# Shaping a Minibinder Against a DUF3168 Protein

The target was a DUF3168 domain-containing protein from Bacillota, paired with a helical minibinder of 87 residues. Nothing was measured in a laboratory: every structure and outcome came from computational prediction.

Target sequence: MIEVIIKNYLDSHLDVPSFLERPEKPPKQYILIEKTGSSKNDHINSATLAFQSYAESLFEAATLNEKLKNALEELIYEANVSKAKLNTDYNFTDPETKEYRYQAVYDFTF

Starting binder: YSRAYYVFDGEAFAEAAQEMLEQVEKKGLRGEGAERVRRAAREVKRRAERVVREAEGMSLRELDRRISRIDEAWLAALRMFLELAAQ

Co-folded model of the target and the binder:
Amino acid sequence: MIEVIIKNYLDSHLDVPSFLERPEKPPKQYILIEKTGSSKNDHINSATLAFQSYAESLFEAATLNEKLKNALEELIYEANVSKAKLNTDYNFTDPETKEYRYQAVYDFTF
Amino acid sequence: YSRAYYVFDGEAFAEAAQEMLEQVEKKGLRGEGAERVRRAAREVKRRAERVVREAEGMSLRELDRRISRIDEAWLAALRMFLELAAQ
């Protein structure tokens, strides 16, 4: 659920499409969203999501990653998400496929 | 991770840093902010090229450490560039 909410938010705020599963024919630039963990404690939901920004160069992938982070930092103004905190981000390029990508890991409270 | 994986990363960072330098020129960015961006990008490029050139003599642990620090420096340079270009 949270990953669907965030996908819809990103699709409405970025000009690069986002996906919850790797598409069979991916566009030249896209964001892949993966939920890596979640918990509920004292009626507070927490989730950790990984966002992979794919592009045709490292410069473009890193730039998309910065745009993604800027959009996520504003998510808390969109009701039902009380916290969005960057855990870490880094170059996640796959040298075998030469797919340039950056990964940003975020912790959400909602 | 293999040694070839780290060499590919080093090449990618050097190319990205060079692209940033070209973008500063293409956009006509001037002043002290532009000089700071150029200096940061040149440093990233130099460190990345050294990893590529000297990888055979480095342990995988050292390669990992160097590439991780280059990534940090690259993102810092990129953030400065994006802020400058938005003005």
């Amino acid at each position: 659920m949270i990953e669907v909410i965030i996908k819809n938010y990103l699709d409405s705020h970025l000009d690069v499409p986002s996906f919850l599963e790797r598409p069979e024919k991916p566009p030249k630039q896209y964001i892949l969203i993966e939920k890596t963990g979640s918990s509920k404690n004292d009626h507070i939901n927490s989730a950790t999501l990984a966002f992979q920004s794919y592009a045709e160069s490292l410069f473009e992938a890193a730039t998309l990653n910065e745009k993604l982070k800027n959009a996520l930092e504003e998510l808390i103004y969109e009701a039902n998400v009380s916290k969005a905190k960057l855990n870490t981000d880094y170059n996640f390029t796959d040298p075998e496929t030469k797919e340039y990508r950056y990964q940003a890991v975020y912790d959400f409270t909602f | 991770y293999s040694r070839a994986y780290y060499v590919f990363d080093g090449e990618a960072f050097a190319e990205a840093a060079q692209e940033m330098l070209e973008q500063v020129e293409k956009k006509g960015l001037r002043g002290e902010g532009a000089e700071r961006v150029r200096r940061a990008a040149r440093e990233v490029k130099r460190r990345a090229e050294r990893v590529v050139r000297e990888a055979e003599g480095m342990s995988l642990r050292e390669l990992d450490r160097r590439i991780s620090r280059i990534d940090e420096a690259w993102l810092a340079a990129l953030r400065m560039f994006l802020e400058l270009a938005a003005q």

The site spanned a target helix bearing L58, F59, A62 and E66, strands bearing Y90, N91 and Y102, and a loop around P95. The binder met it with helices 1 and 3. Each trial made one swap in the template, the best design up to that point.

## Helix 1 between target F59 and the loop

In trial 1, the model indicated that E19F left the interface with the target intact. Glutamate and phenylalanine both rested against target F59, while binder Q23 lost contact with that ring. The added aromatic surface brought no evident gain, and the template stayed as it was.

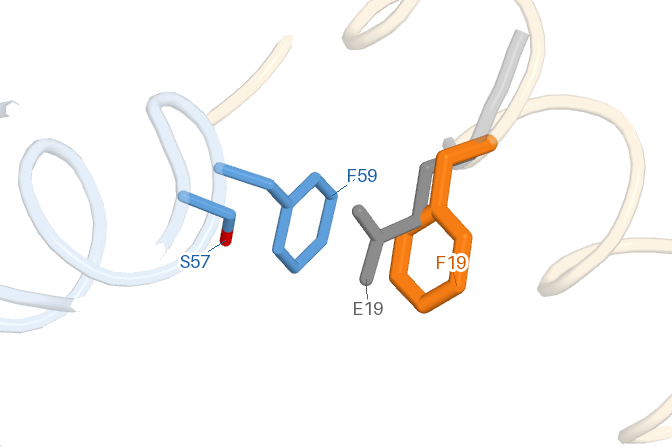
E19F, with the old side chain in gray, the new one in orange, and target S57 and F59 in blue. Only one of the repeated predictions is pictured each time, with dashes for its possible hydrogen bonds; the text goes by what most predictions agree on, which may be fewer bonds.

With F8L in trial 2, the binder's engagement with the target was predicted to be preserved. Phenylalanine had lain across target T93, P95, K98 and Y100, whereas leucine reached only P95, suggesting that broad coverage of this loop was dispensable. The template kept F8.

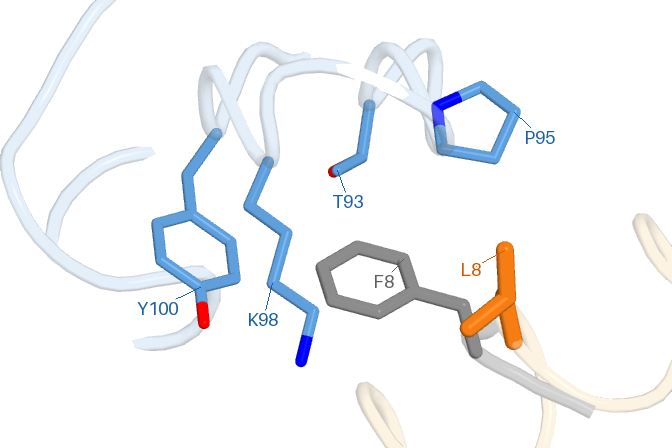
F8L beside target T93, P95, K98 and Y100.

Against the template, A12I won on predicted binding in trial 3. Alanine had touched only target L58, and isoleucine extended to T93 as well. Its branched hydrocarbon probably filled spare room between the target's helix and loop. Although binder A16 lost contact with target F59, and binder L78 with target E66, A12I was carried forward.

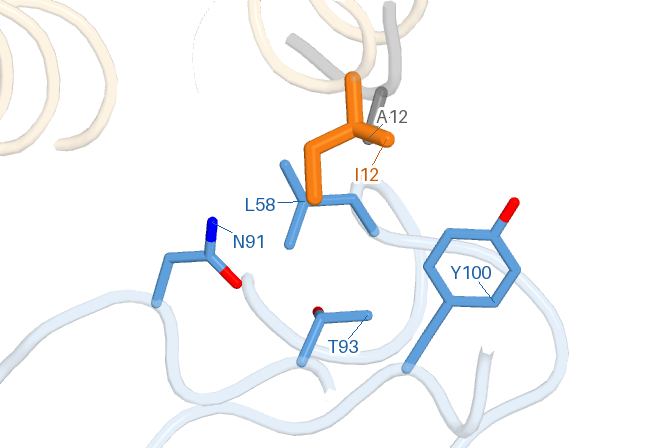
A12I among target L58, N91, T93 and Y100.

## The target's strands and adjoining loop

When L75S was introduced into helix 3 in trial 4, the modelled complex was weaker. Leucine had nestled against target Y102, which the small, polar serine only grazed. Binder D71 also lost its packing against that ring and its hydrogen bond to the target's N91 backbone, so the damage apparently spread beyond the swap. L75 stayed.

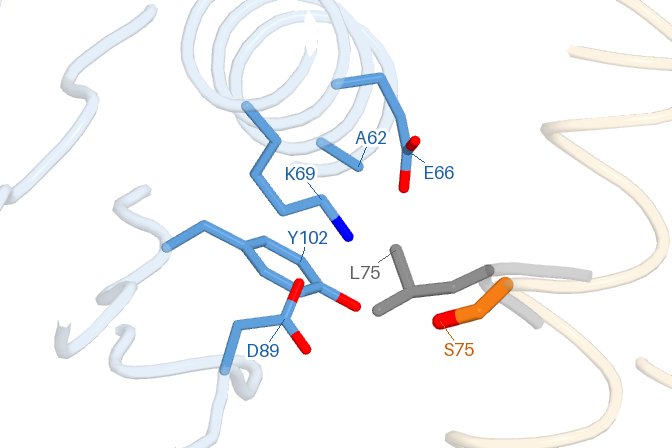
L75S near target A62, E66, K69, D89 and Y102.

In trial 5, the D9Q swap on helix 1 spared predicted affinity for the target. Aspartate and glutamine each hydrogen-bonded to target N91, implying that this contact did not require a negative charge. The template was unchanged.

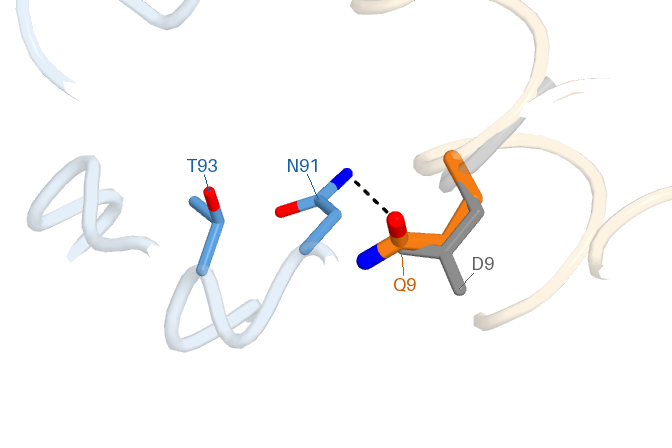
D9Q beside target N91 and T93.

According to the model, L75A weakened the interface in trial 6. Alanine made no consistent contact with the target, and binder D71 lost its hydrogen bonds to target N91 and Y102 along with its packing on Y102. Since polar and nonpolar replacements both fell short, leucine's bulk was probably what mattered, and the template retained it.

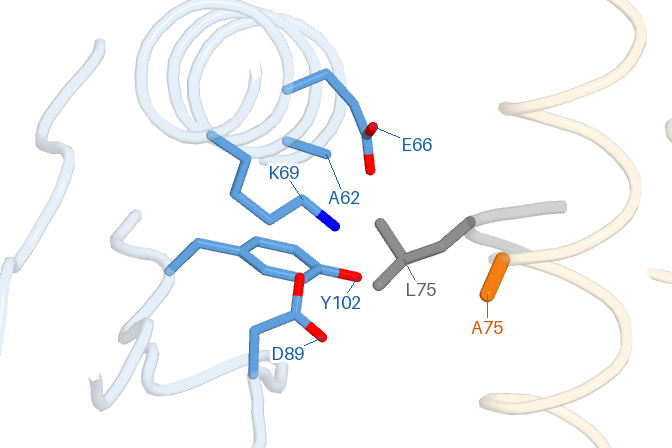
L75A near target A62, E66, K69, D89 and Y102.

When the binder took on F8Y in trial 7, its engagement was expected to hold steady. Tyrosine kept phenylalanine's contacts with target P95 and K98 but gave up T93. The added hydroxyl found no hydrogen-bonding partner on the target, and the swap was not adopted.

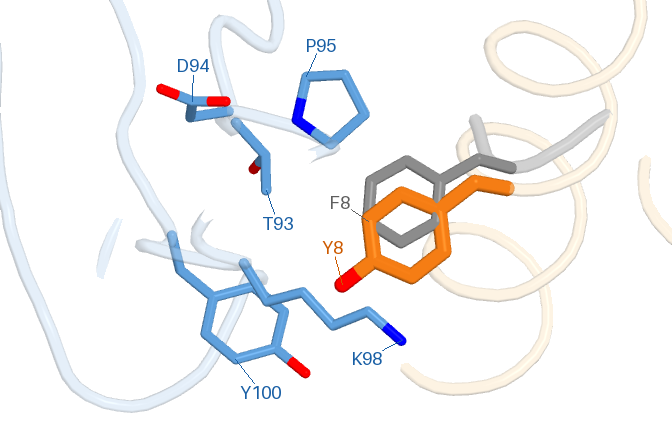
F8Y beside target T93, D94, P95, K98 and Y100.

Compared with the template, F8W lost heavily on predicted binding in trial 8. Tryptophan touched target P95 and K98 and left T93, just as the tolerated tyrosine had, so its own contacts did not explain the drop. Binder D71 no longer packed against target Y102, hinting that the larger ring disturbed how the binder sat. F8 remained.

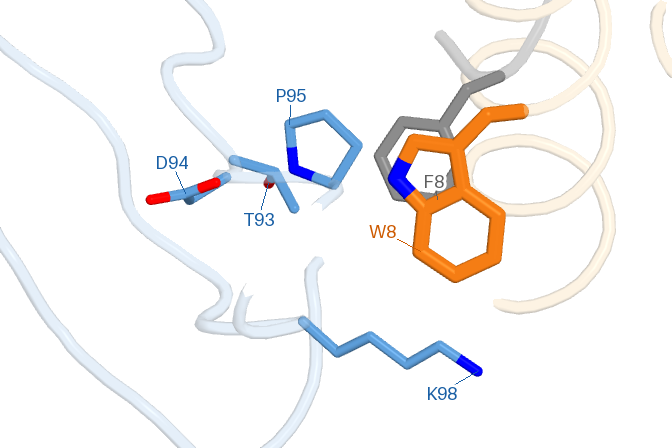
F8W beside target T93, D94, P95 and K98.

## The target's helix around F59

With M20W introduced into helix 1 in trial 9, the computed complex was far weaker. Both side chains leaned on target F59, but binder I12 lost target T93, while new contacts appeared, including a hydrogen bond from binder E15 to target Y100. Replacing flexible methionine with a rigid indole may have displaced the helix. The swap was discarded.

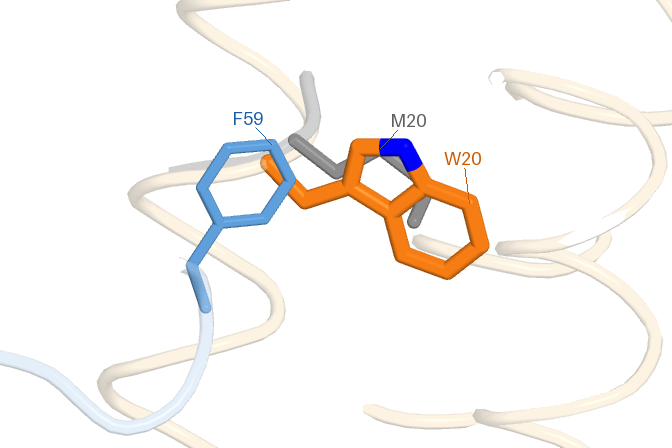
M20W next to target F59.

In trial 10, the L78E swap on helix 3 compromised predicted affinity. Glutamate kept leucine's contacts with target F59 and A62 and added hydrogen bonds to target T63, including its backbone. Those bonds probably could not repay the cost of drawing a charge out of water into nonpolar surroundings. The template kept L78.

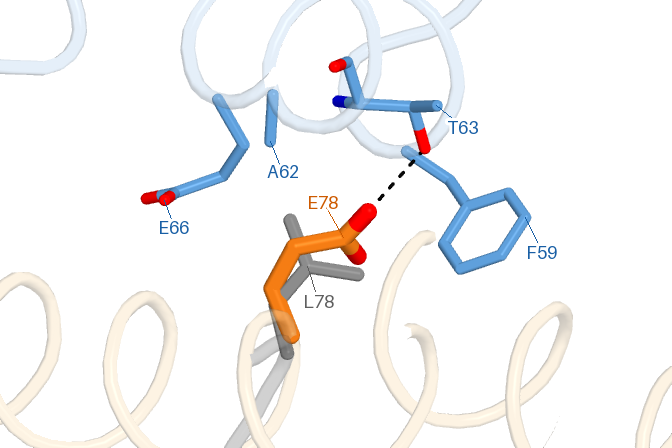
L78E facing target F59, A62, T63 and E66.

The model judged that F81E, a turn further along helix 3, greatly weakened the interface in trial 11. Phenylalanine had packed against target F59, which glutamate scarcely reached, and binder I12 again lost target T93. Trading a hydrophobic partner of that ring for a charge was the likely cause, and F81 stayed.

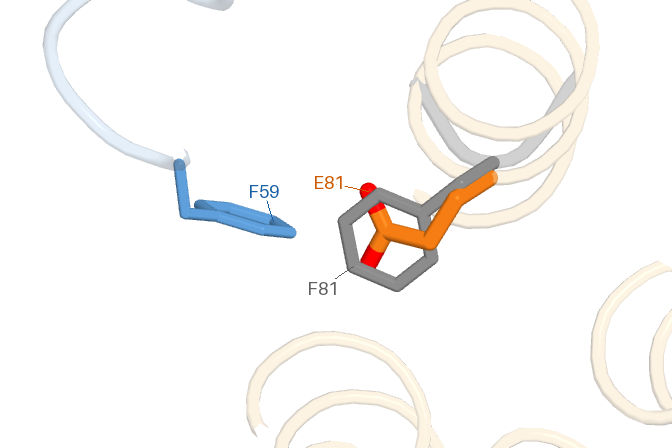
F81E next to target F59.

## Helix 3 across the target's strands and helix

With E72R in trial 12, the binder's engagement was predicted to be enhanced. Glutamate had made no lasting contact, whereas arginine formed a salt bridge with target D89 and a hydrogen bond to its backbone. A long, positive side chain appeared to suit this acidic spot, and E72R joined A12I in the template.

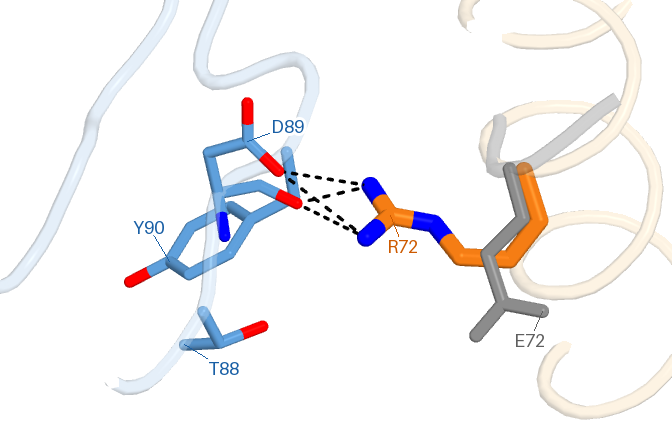
E72R beside target T88, D89 and Y90.

Against this new template, R72H lost on predicted binding in trial 13. The salt bridge and backbone hydrogen bond to target D89 disappeared with nothing in their place. Histidine, shorter and mostly uncharged at neutral pH, presumably lacked arginine's reach and charge. R72 was retained.

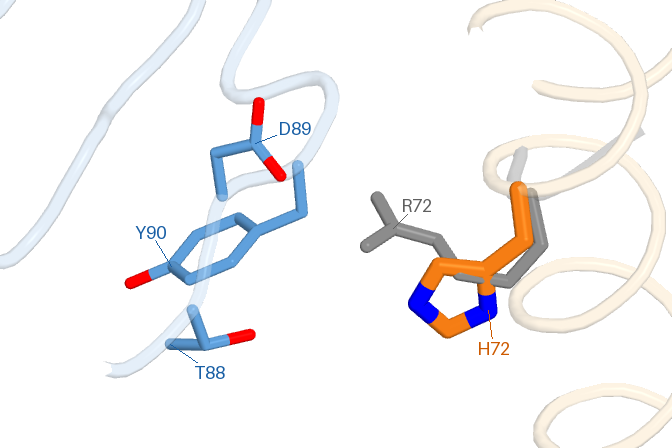
R72H beside target T88, D89 and Y90.

When L78E was introduced again in trial 14, now alongside R72, the modelled complex was weaker. Glutamate once more touched target F59 and A62 and hydrogen-bonded to T63. Elsewhere, binder D9 lost its bond to target N91, and binder E19 bonded to target S57 but approached the like-charged target E60. The repeated result supported a preference for a nonpolar residue here, and leucine stayed.

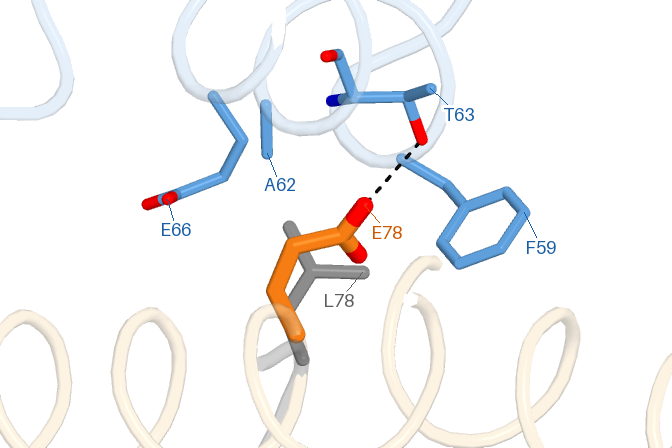
L78E among target F59, A62, T63 and E66.

In trial 15, the W74F swap boosted predicted affinity. Phenylalanine kept tryptophan's contacts with target F59 and A62 but gave up both packing and a hydrogen bond with target Y102. Meanwhile, binder A16 regained target F59, and binder E19 bonded to target S57, close to E60. The smaller ring may have let the helices settle better, although the same helix 1 changes had accompanied L78E and could not alone explain the gain. W74F entered the template.

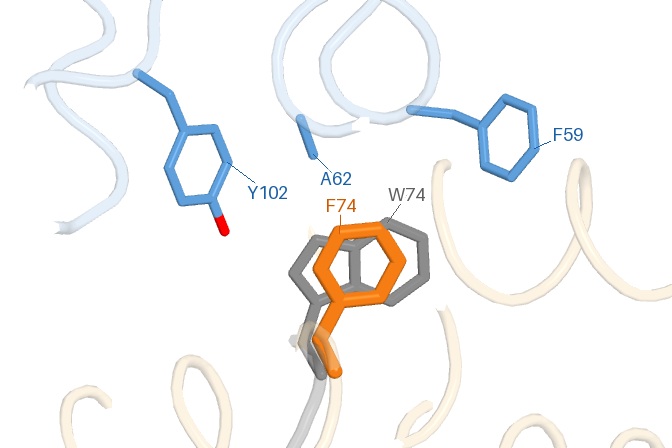
W74F among target F59, A62 and Y102.

## Helix 1 along the target's loops and L58

In trial 16, the model found that Y5D left the interface about as strong as before. Aspartate still touched target P95 but lost tyrosine's hydrogen bond to target E96, suggesting that this bond contributed little. The template kept Y5.

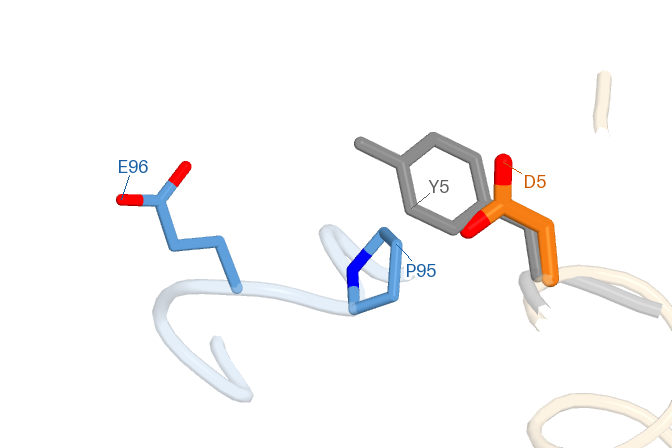
Y5D beside target P95 and E96.

When the binder took on A16W in trial 17, its engagement was expected to be severely impaired. Alanine had sat against target L58 and F59, and tryptophan spread onto S57 and Y100 too. However, binder Y5, F8 and D9 lost interactions with target E96, K98 and N91, respectively. Despite new contacts elsewhere, the bulky ring probably wedged helix 1 out of position. A16 remained.

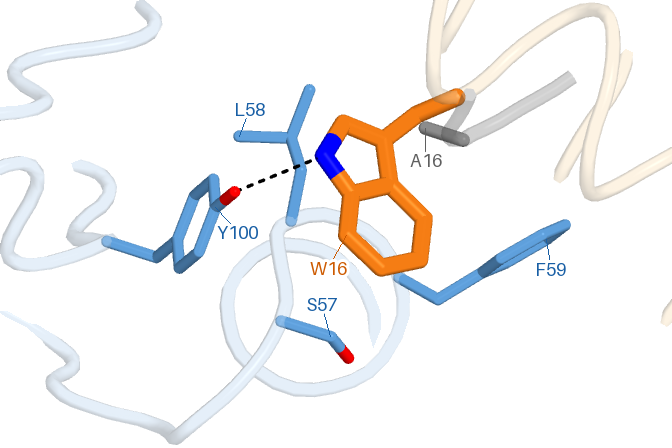
A16W among target S57, L58, F59 and Y100.

## The interface as a whole

The best design carried A12I+E72R+W74F and ranked far above the start, with a confidently predicted interface.

Final binder: YSRAYYVFDGEIFAEAAQEMLEQVEKKGLRGEGAERVRRAAREVKRRAERVVREAEGMSLRELDRRISRIDRAFLAALRMFLELAAQ

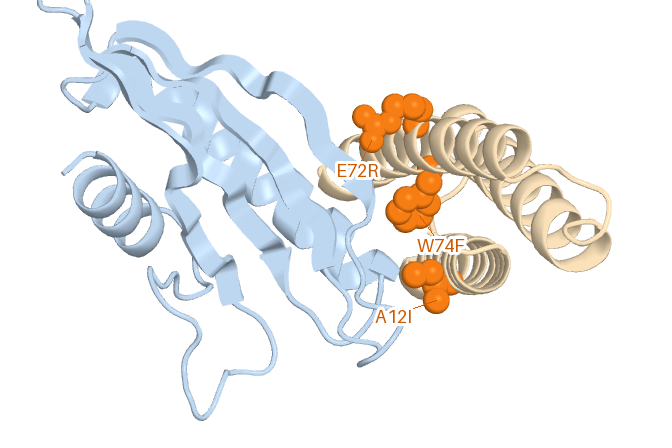
The whole final complex, with the target in pale blue, the binder in pale orange, and the side chains changed by A12I+E72R+W74F as orange spheres.

The predictions favored a closely fitted hydrophobic surface around target L58, F59 and A62. On the binder, that meant isoleucine at 12, a small residue at 16, methionine at 20, phenylalanine at 74 and 81, and leucine at 78. Along the target's strands, they favored binder L75 against target Y102, where it seemed to support the hydrogen bonds of binder D71, and arginine at 72 to pair with target D89.

Binder positions 5, 9 and 19 tolerated the swaps tried, and position 8 accepted leucine or tyrosine. The predictions disfavored tryptophan at 8, 16 and 20, glutamate at 78 and 81, small residues at 75, and histidine in place of arginine at 72. Around the target's hydrophobic patch, they favored a nonpolar side chain of suitable size over extra bulk or an added hydrogen bond.